Student: The target is a bacterial YcfA family protein, with this sequence: MSQADKLLAKILSGTSDKNIAFEQLCQLLIKLGFDERIRGSHHIYTKDGIEEILNLQPKQGKAKAYQVKQVREVILKYELGEQDESAL

The starting design is a 90-residue minibinder: SNKEIRQIKRLLRDYGEEFFDEVLALLKQAEKVRDDREAVRETKRDTLDQIKPVVEKKIRRRVRRLIHKIFRKNYGIEPTAEELLEDLEQ

This is the structural model for those sequences.
Amino acid sequence: MSQADKLLAKILSGTSDKNIAFEQLCQLLIKLGFDERIRGSHHIYTKDGIEEILNLQPKQGKAKAYQVKQVREVILKYELGEQDESAL
Amino acid sequence: SNKEIRQIKRLLRDYGEEFFDEVLALLKQAEKVRDDREAVRETKRDTLDQIKPVVEKKIRRRVRRLIHKIFRKNYGIEPTAEELLEDLEQ
């Protein structure tokens, strides 16, 4: 299980929003196919087919809890966390 | 606050449509968290920080005043003393 897969599960659970490393959140978004633009301390993520623009800024190396919630809602809304189901 | 957002778009015209869209995303985020005053205040701070390194001083002052007005009207968030001082030192 990749680091990104572990983080995705953690974000989807909603139990650790105050303890998400900002860099790891950014790497997850890139893995999910978002394009990144950096403007000062702001990391801005866009993806074709997704209406929302994610404008994220770290707080002491951590993602802000409400921005983690925003990312979770986008992942769920567009089903970005859907992987091939196991052969069950 | 459609009037204020339209004025911000006009003032930021020379910085590109993508830059305005990035600022607008923060303003939309404030609405999504309107029931959490701490999150609204943080979003306002993030919005002010977004324009500071990019926007020239004269335009930045006008845009900051519009941002203060939006947050005051929509969420009851007054500018802090620090933010007011920053506006004067522009």

Where does it sit?

Tutor: Its second and third helices lie across a site that includes the target's strand residues R37, R39, H42, I44 and N55, loop residues I53 and K64, and helix residue Y66. Every structure and effect on binding here is a computational prediction, not a measurement. Each variant is compared with its parent, the best design so far.

Student: Take E to Q at position 22, D to S at position 46 and Q to M at position 50. Binder E22 forms salt bridges with target R37 and R39, D46 pairs with target K64, and Q50 hydrogen-bonds to target H42 and N55. What happens?

Tutor: The variant ranks worse, and its placement is uncertain. Removing two acids facing basic residues may be costly, but the edits cannot be judged separately.

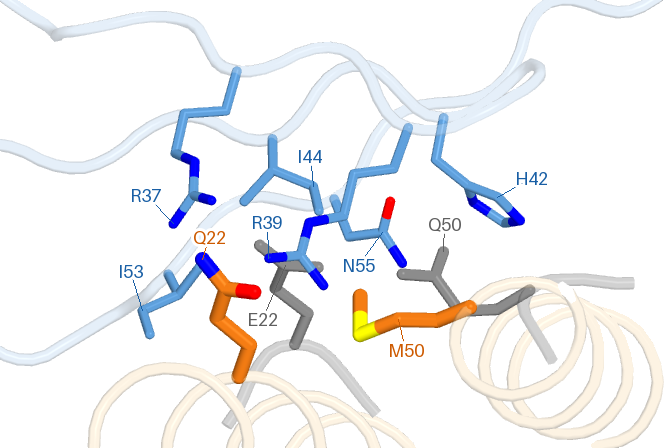
E to Q at position 22 and Q to M at position 50, with old side chains gray, new ones orange, and target residues including R37, R39, H42 and N55 blue. Throughout, dashed lines are the polar contacts of just the one model drawn; the discussion ignores those that don't recur across predictions.

Student: What about E to N at position 22, Q to M at position 29 and D to A at position 49? E22 pairs with the target arginines, Q29 rests on target Y66, and D49 grazes target H42 and Q57.

Tutor: That scores far below the parent, with no reliable binding geometry. Losing E22's charge is again a suspect, though unproven.

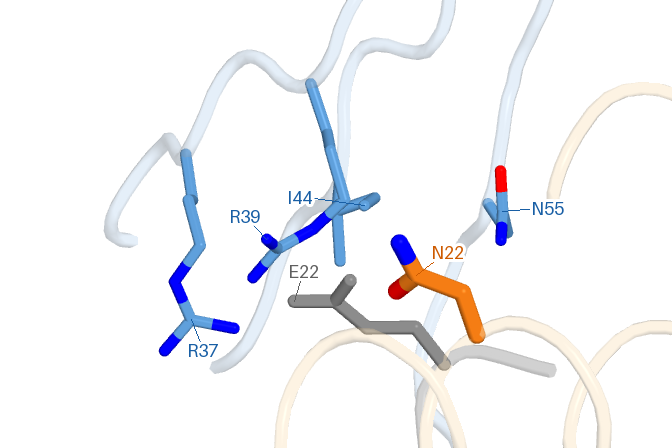
E to N at position 22, overlaid on the parent's pose, with target R37, R39, I44 and N55.

Student: In helix 2, L26 lies against target N55. How does L to F at position 26 fare?

Tutor: It is predicted to be harmful in this parent. The new contacts are unclear, but the larger ring may fit poorly among its present neighbours.

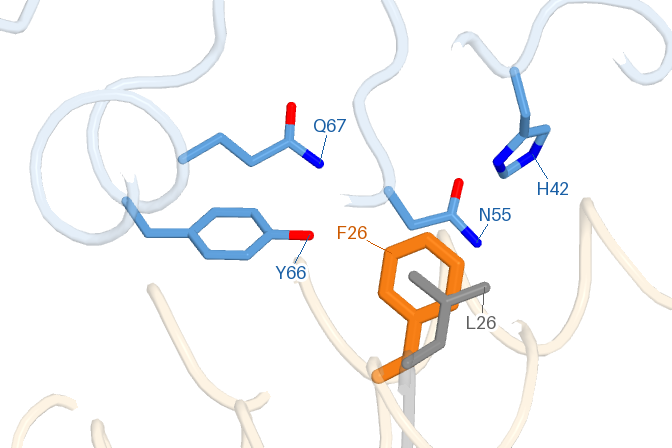
L to F at position 26, near target H42, N55, Y66 and Q67.

Student: Consider E to D at position 18, A to K at position 25 and Q to H at position 50. The original residues meet target R37, I53, and H42 with N55, respectively.

Tutor: Together they rank far worse, leaving no dependable pose. A shorter acid, a lysine beside a hydrophobic residue or altered hydrogen bonding could each contribute.

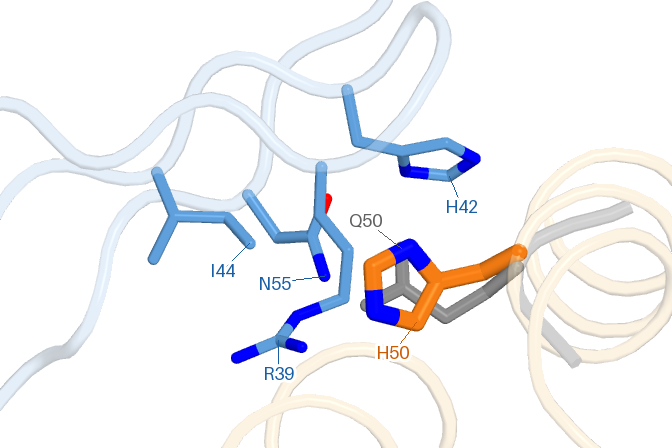
Q to H at position 50, overlaid on the parent's pose, with target R39, H42, I44 and N55.

Student: F19 leans on target R39. What does F to Y at position 19 do?

Tutor: It scores below the parent. Only a hydroxyl is added, and without a trustworthy pose, contacts cannot explain the loss.

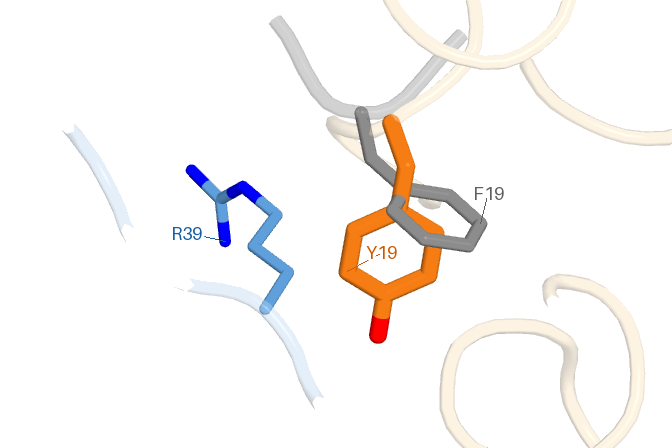
F to Y at position 19, beside target R39.

Student: In helix 3, E42 pairs with target K59 and touches Y66. And E to R at position 42?

Tutor: The reversal is predicted to be very harmful. The binder cannot be placed reliably, but repulsion from nearby target lysines is plausible.

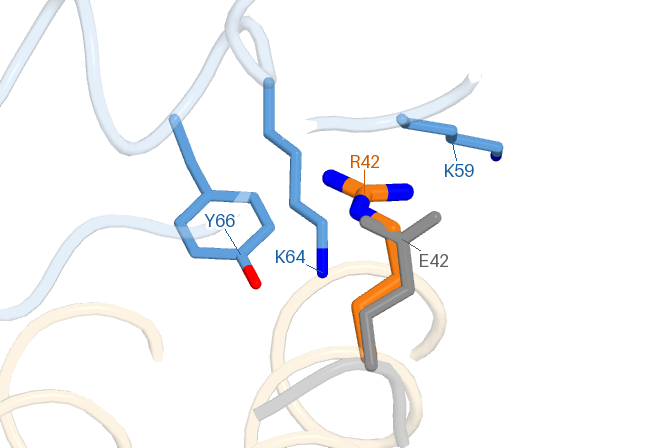
E to R at position 42, overlaid on the parent's pose, with target K59, K64 and Y66.

Student: E18 has a salt bridge to target R37. What comes of E to F at position 18?

Tutor: It is predicted to be harmless, ranking about level, and the parent stays. The ring lies against R37, while binder V54 loses touch with target R39. Packing against arginine may compensate for the missing charge pair.

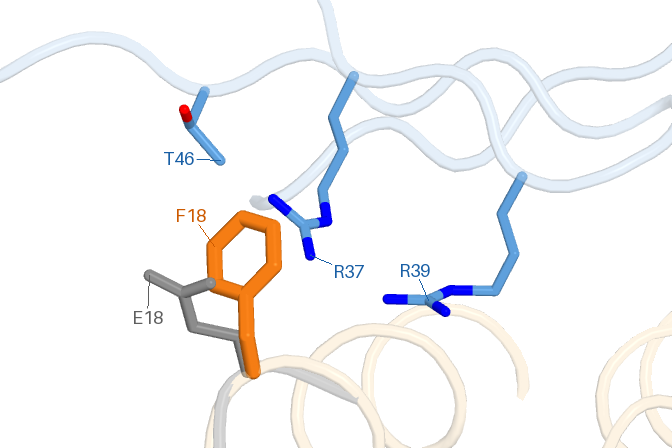
E to F at position 18, near target R37, R39 and T46.

Student: D21 just brushes target I53. What about D to N at position 21?

Tutor: The ranking is essentially unchanged, so the edit is not kept. Asparagine makes the same glancing contact, suggesting this charge matters little.

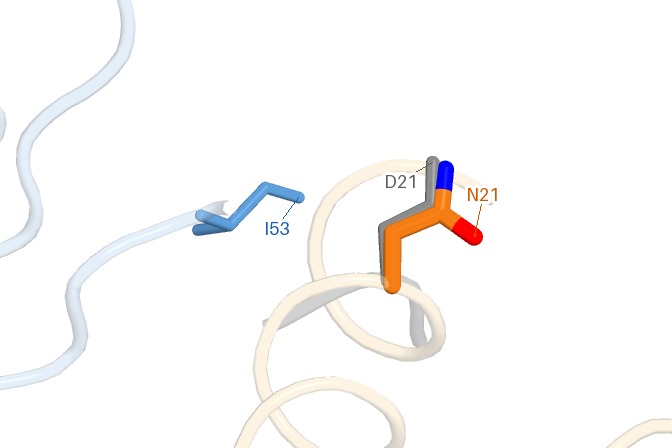
D to N at position 21, beside target I53.

Student: Now combine F to W at position 19, A to T at position 25 and E to W at position 42. The old residues contact target R39, I53, and K59 with Y66, respectively.

Tutor: This variant ranks far worse and has no convincing placement. Two bulky tryptophans may be hard to accommodate, though no single edit can be blamed.

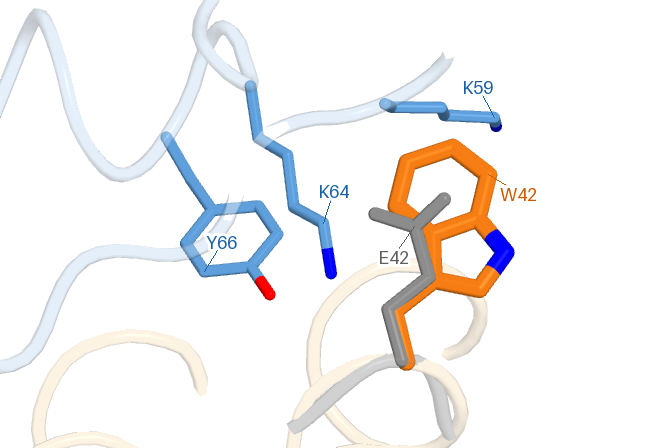
E to W at position 42, overlaid on the parent's pose, with target K59, K64 and Y66.

Student: Q50 hydrogen-bonds to target H42 and N55. How about Q to N at position 50?

Tutor: It scores below the parent. The geometry is uncertain, but the same amide on a shorter side chain may fail to reach those partners.

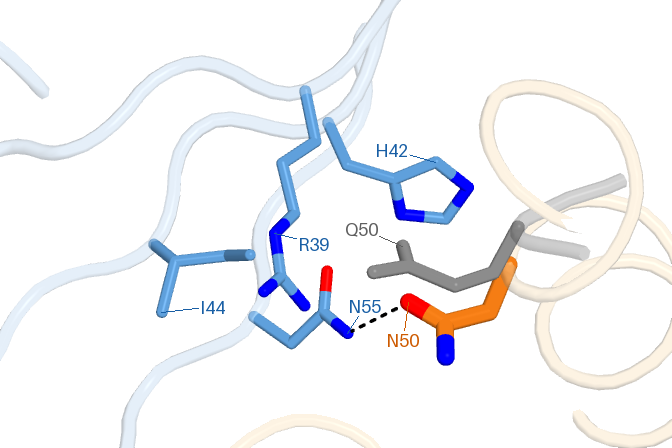
Q to N at position 50, near target R39, H42, I44 and N55.

Student: A25 sits against target I53. What follows from A to L at position 25?

Tutor: Leucine is predicted to be harmful, and its contacts are unresolved. Perhaps space is tight, which would also fit the variants carrying lysine or threonine here.

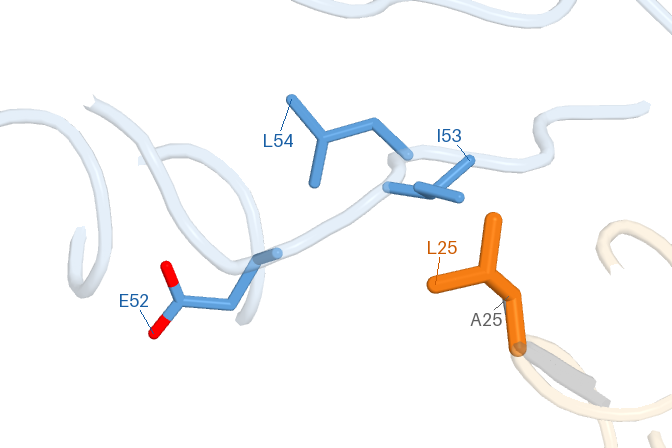
A to L at position 25, overlaid on the parent's pose, with target E52, I53 and L54.

Student: Take E to D at position 18, L to T at position 26 and D to N at position 49. E18 pairs with target R37, L26 touches target N55, and D49 skims target H42 and Q57.

Tutor: The combination scores far below the parent, still the starting design. No clear pose emerges; shortening two contacting side chains may loosen the fit.

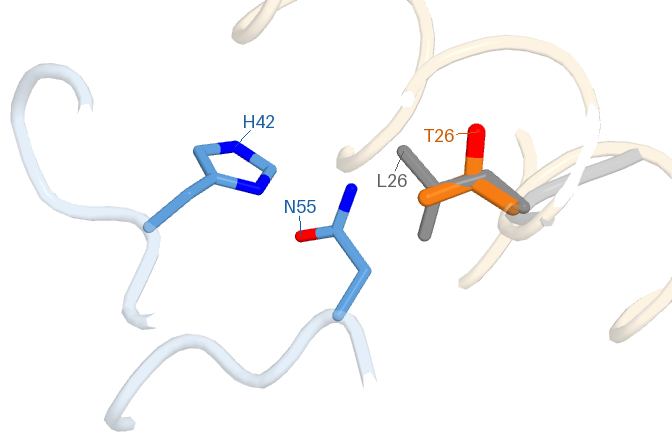
L to T at position 26, overlaid on the parent's pose, with target H42 and N55.

Student: T43, in helix 3, hardly reaches target Y66. What does T to I at position 43 give?

Tutor: It ranks far better and becomes the parent. I43 presses against Y66, probably offering the ring a better hydrophobic surface. The gain comes even though binder A39 loses contact with Y66 and binder E42 loses its bridge to target K59.

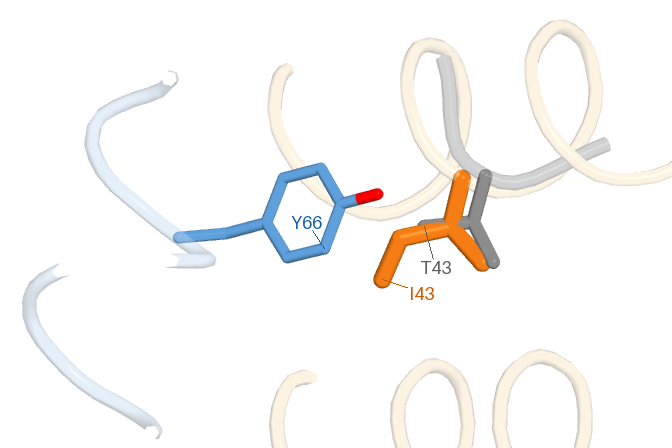
T to I at position 43, beside target Y66.

Student: In this parent, D46 has a salt bridge to target K64, a hydrogen bond to Y66 and a backbone hydrogen bond with H42. What about D to N at position 46?

Tutor: That is predicted to be very harmful, with no credible pose. Asparagine is nearly the same size, so this network probably depends on the charged carboxylate.

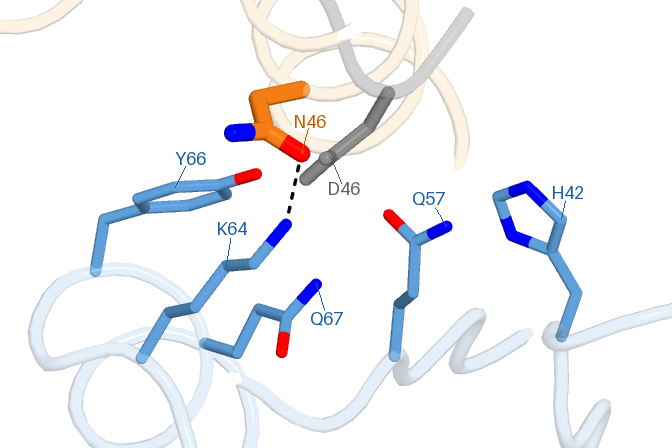
D to N at position 46, near target H42, K64 and Y66.

Student: Q29 now touches target Y66 and Q70, hydrogen-bonding to the latter. And Q to Y at position 29?

Tutor: It scores above the parent and is carried forward. Y29 lies against target Y66, Q70 and E73 and hydrogen-bonds to E73, while binder D46 adds packing against Y66. Tyrosine seems to suit this target helix by combining a broad ring with a polar tip.

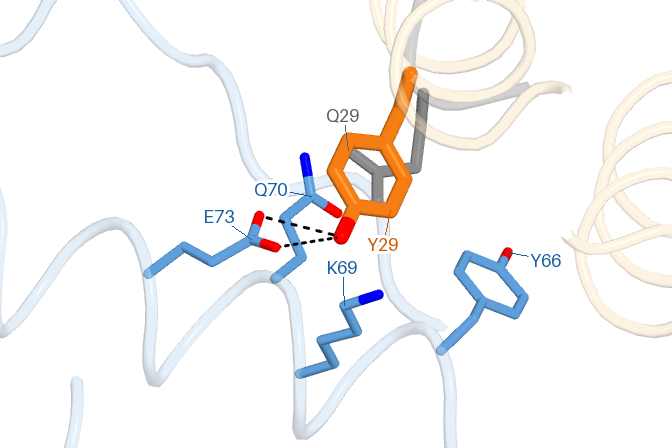
Q to Y at position 29, near target Y66, K69, Q70 and E73.

Student: Consider K to R at position 3, L to F at position 26 and Q to F at position 50. K3, in helix 1, has no lasting target contact, L26 touches target N55, and Q50 rests on target H42 and hydrogen-bonds to N55.

Tutor: The set is predicted to be helpful, and all three are kept. R3 still lacks a regular partner, F26 meets target N55, and F50 spreads across target R39, H42, I44 and N55. Binder D49 gains hydrogen bonds to target H42 and Q57, and binder E42 now touches target K64, while binder V54 leaves R39. F50's broader packing may drive the gain, but no variant isolates it. F26 alone ranks worse in the starting design, so its effect either depends on context or is outweighed here.

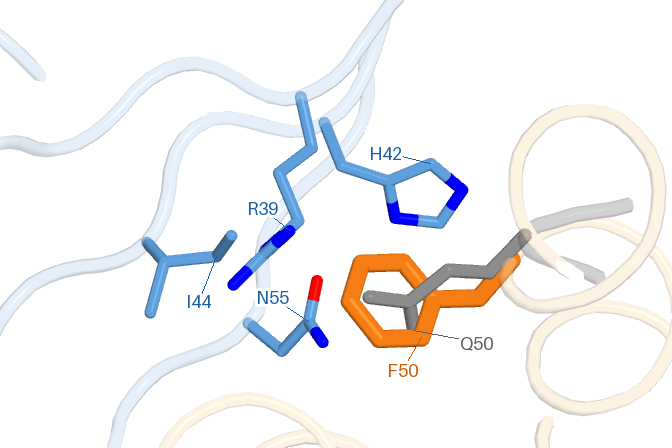
Q to F at position 50, near target R39, H42, I44 and N55.

Student: F19 still rests on target R39. How does F to D at position 19 fare?

Tutor: It ranks worse, so the parent stays. D19 forms a salt bridge with R39, and binder V54 regains contact there. However, binder E22 loses its bridge and packing with R39, along with its backbone hydrogen bond to target N55. The new acid may compete with E22 for the same arginine.

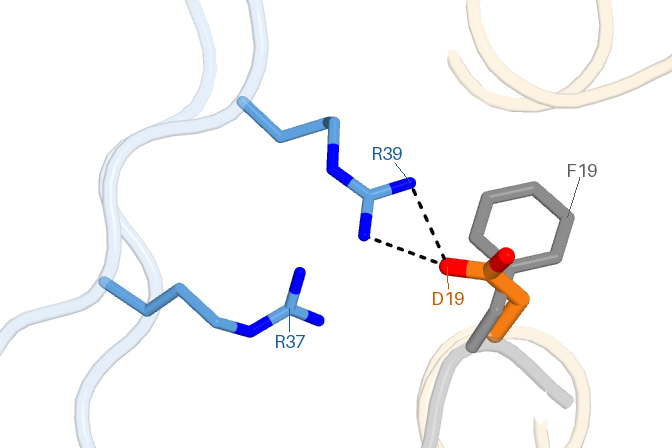
F to D at position 19, near target R37 and R39.

Student: Which design is best overall?

Tutor: The one carrying R3, F26, Y29, I43 and F50. It ranks far better than the start and has a confidently predicted interface. Its sequence is: SNREIRQIKRLLRDYGEEFFDEVLAFLKYAEKVRDDREAVREIKRDTLDFIKPVVEKKIRRRVRRLIHKIFRKNYGIEPTAEELLEDLEQ

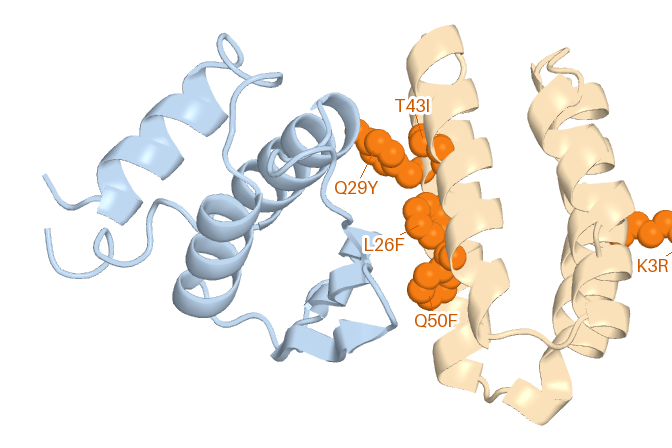
The whole final complex, with the target pale blue, the binder pale orange and side chains that differ from the start as orange spheres.

Student: So what does this target want from a binder?

Tutor: The predictions favor well-placed acids with hydrophobic packing around them. Binder D46 supplies a carboxylate to target K64 and Y66. Binder E22 engages target R37 and R39, although its replacements appear only in combinations. Around target Y66, the clearest gains come from a branched hydrophobic side chain at binder position 43 and a tyrosine at 29 that also reaches target E73. The predictions also favor phenylalanine at 19 against target R39, a small alanine at 25 against target I53 and, as part of a combined change, phenylalanines at 26 and 50 near target N55. Binder positions 18 and 21 allow some variation.

The predictions argue against neutralizing binder position 46, enlarging 25, placing arginine at 42, or adding an acid at 19, where a new salt bridge can come at the expense of existing contacts.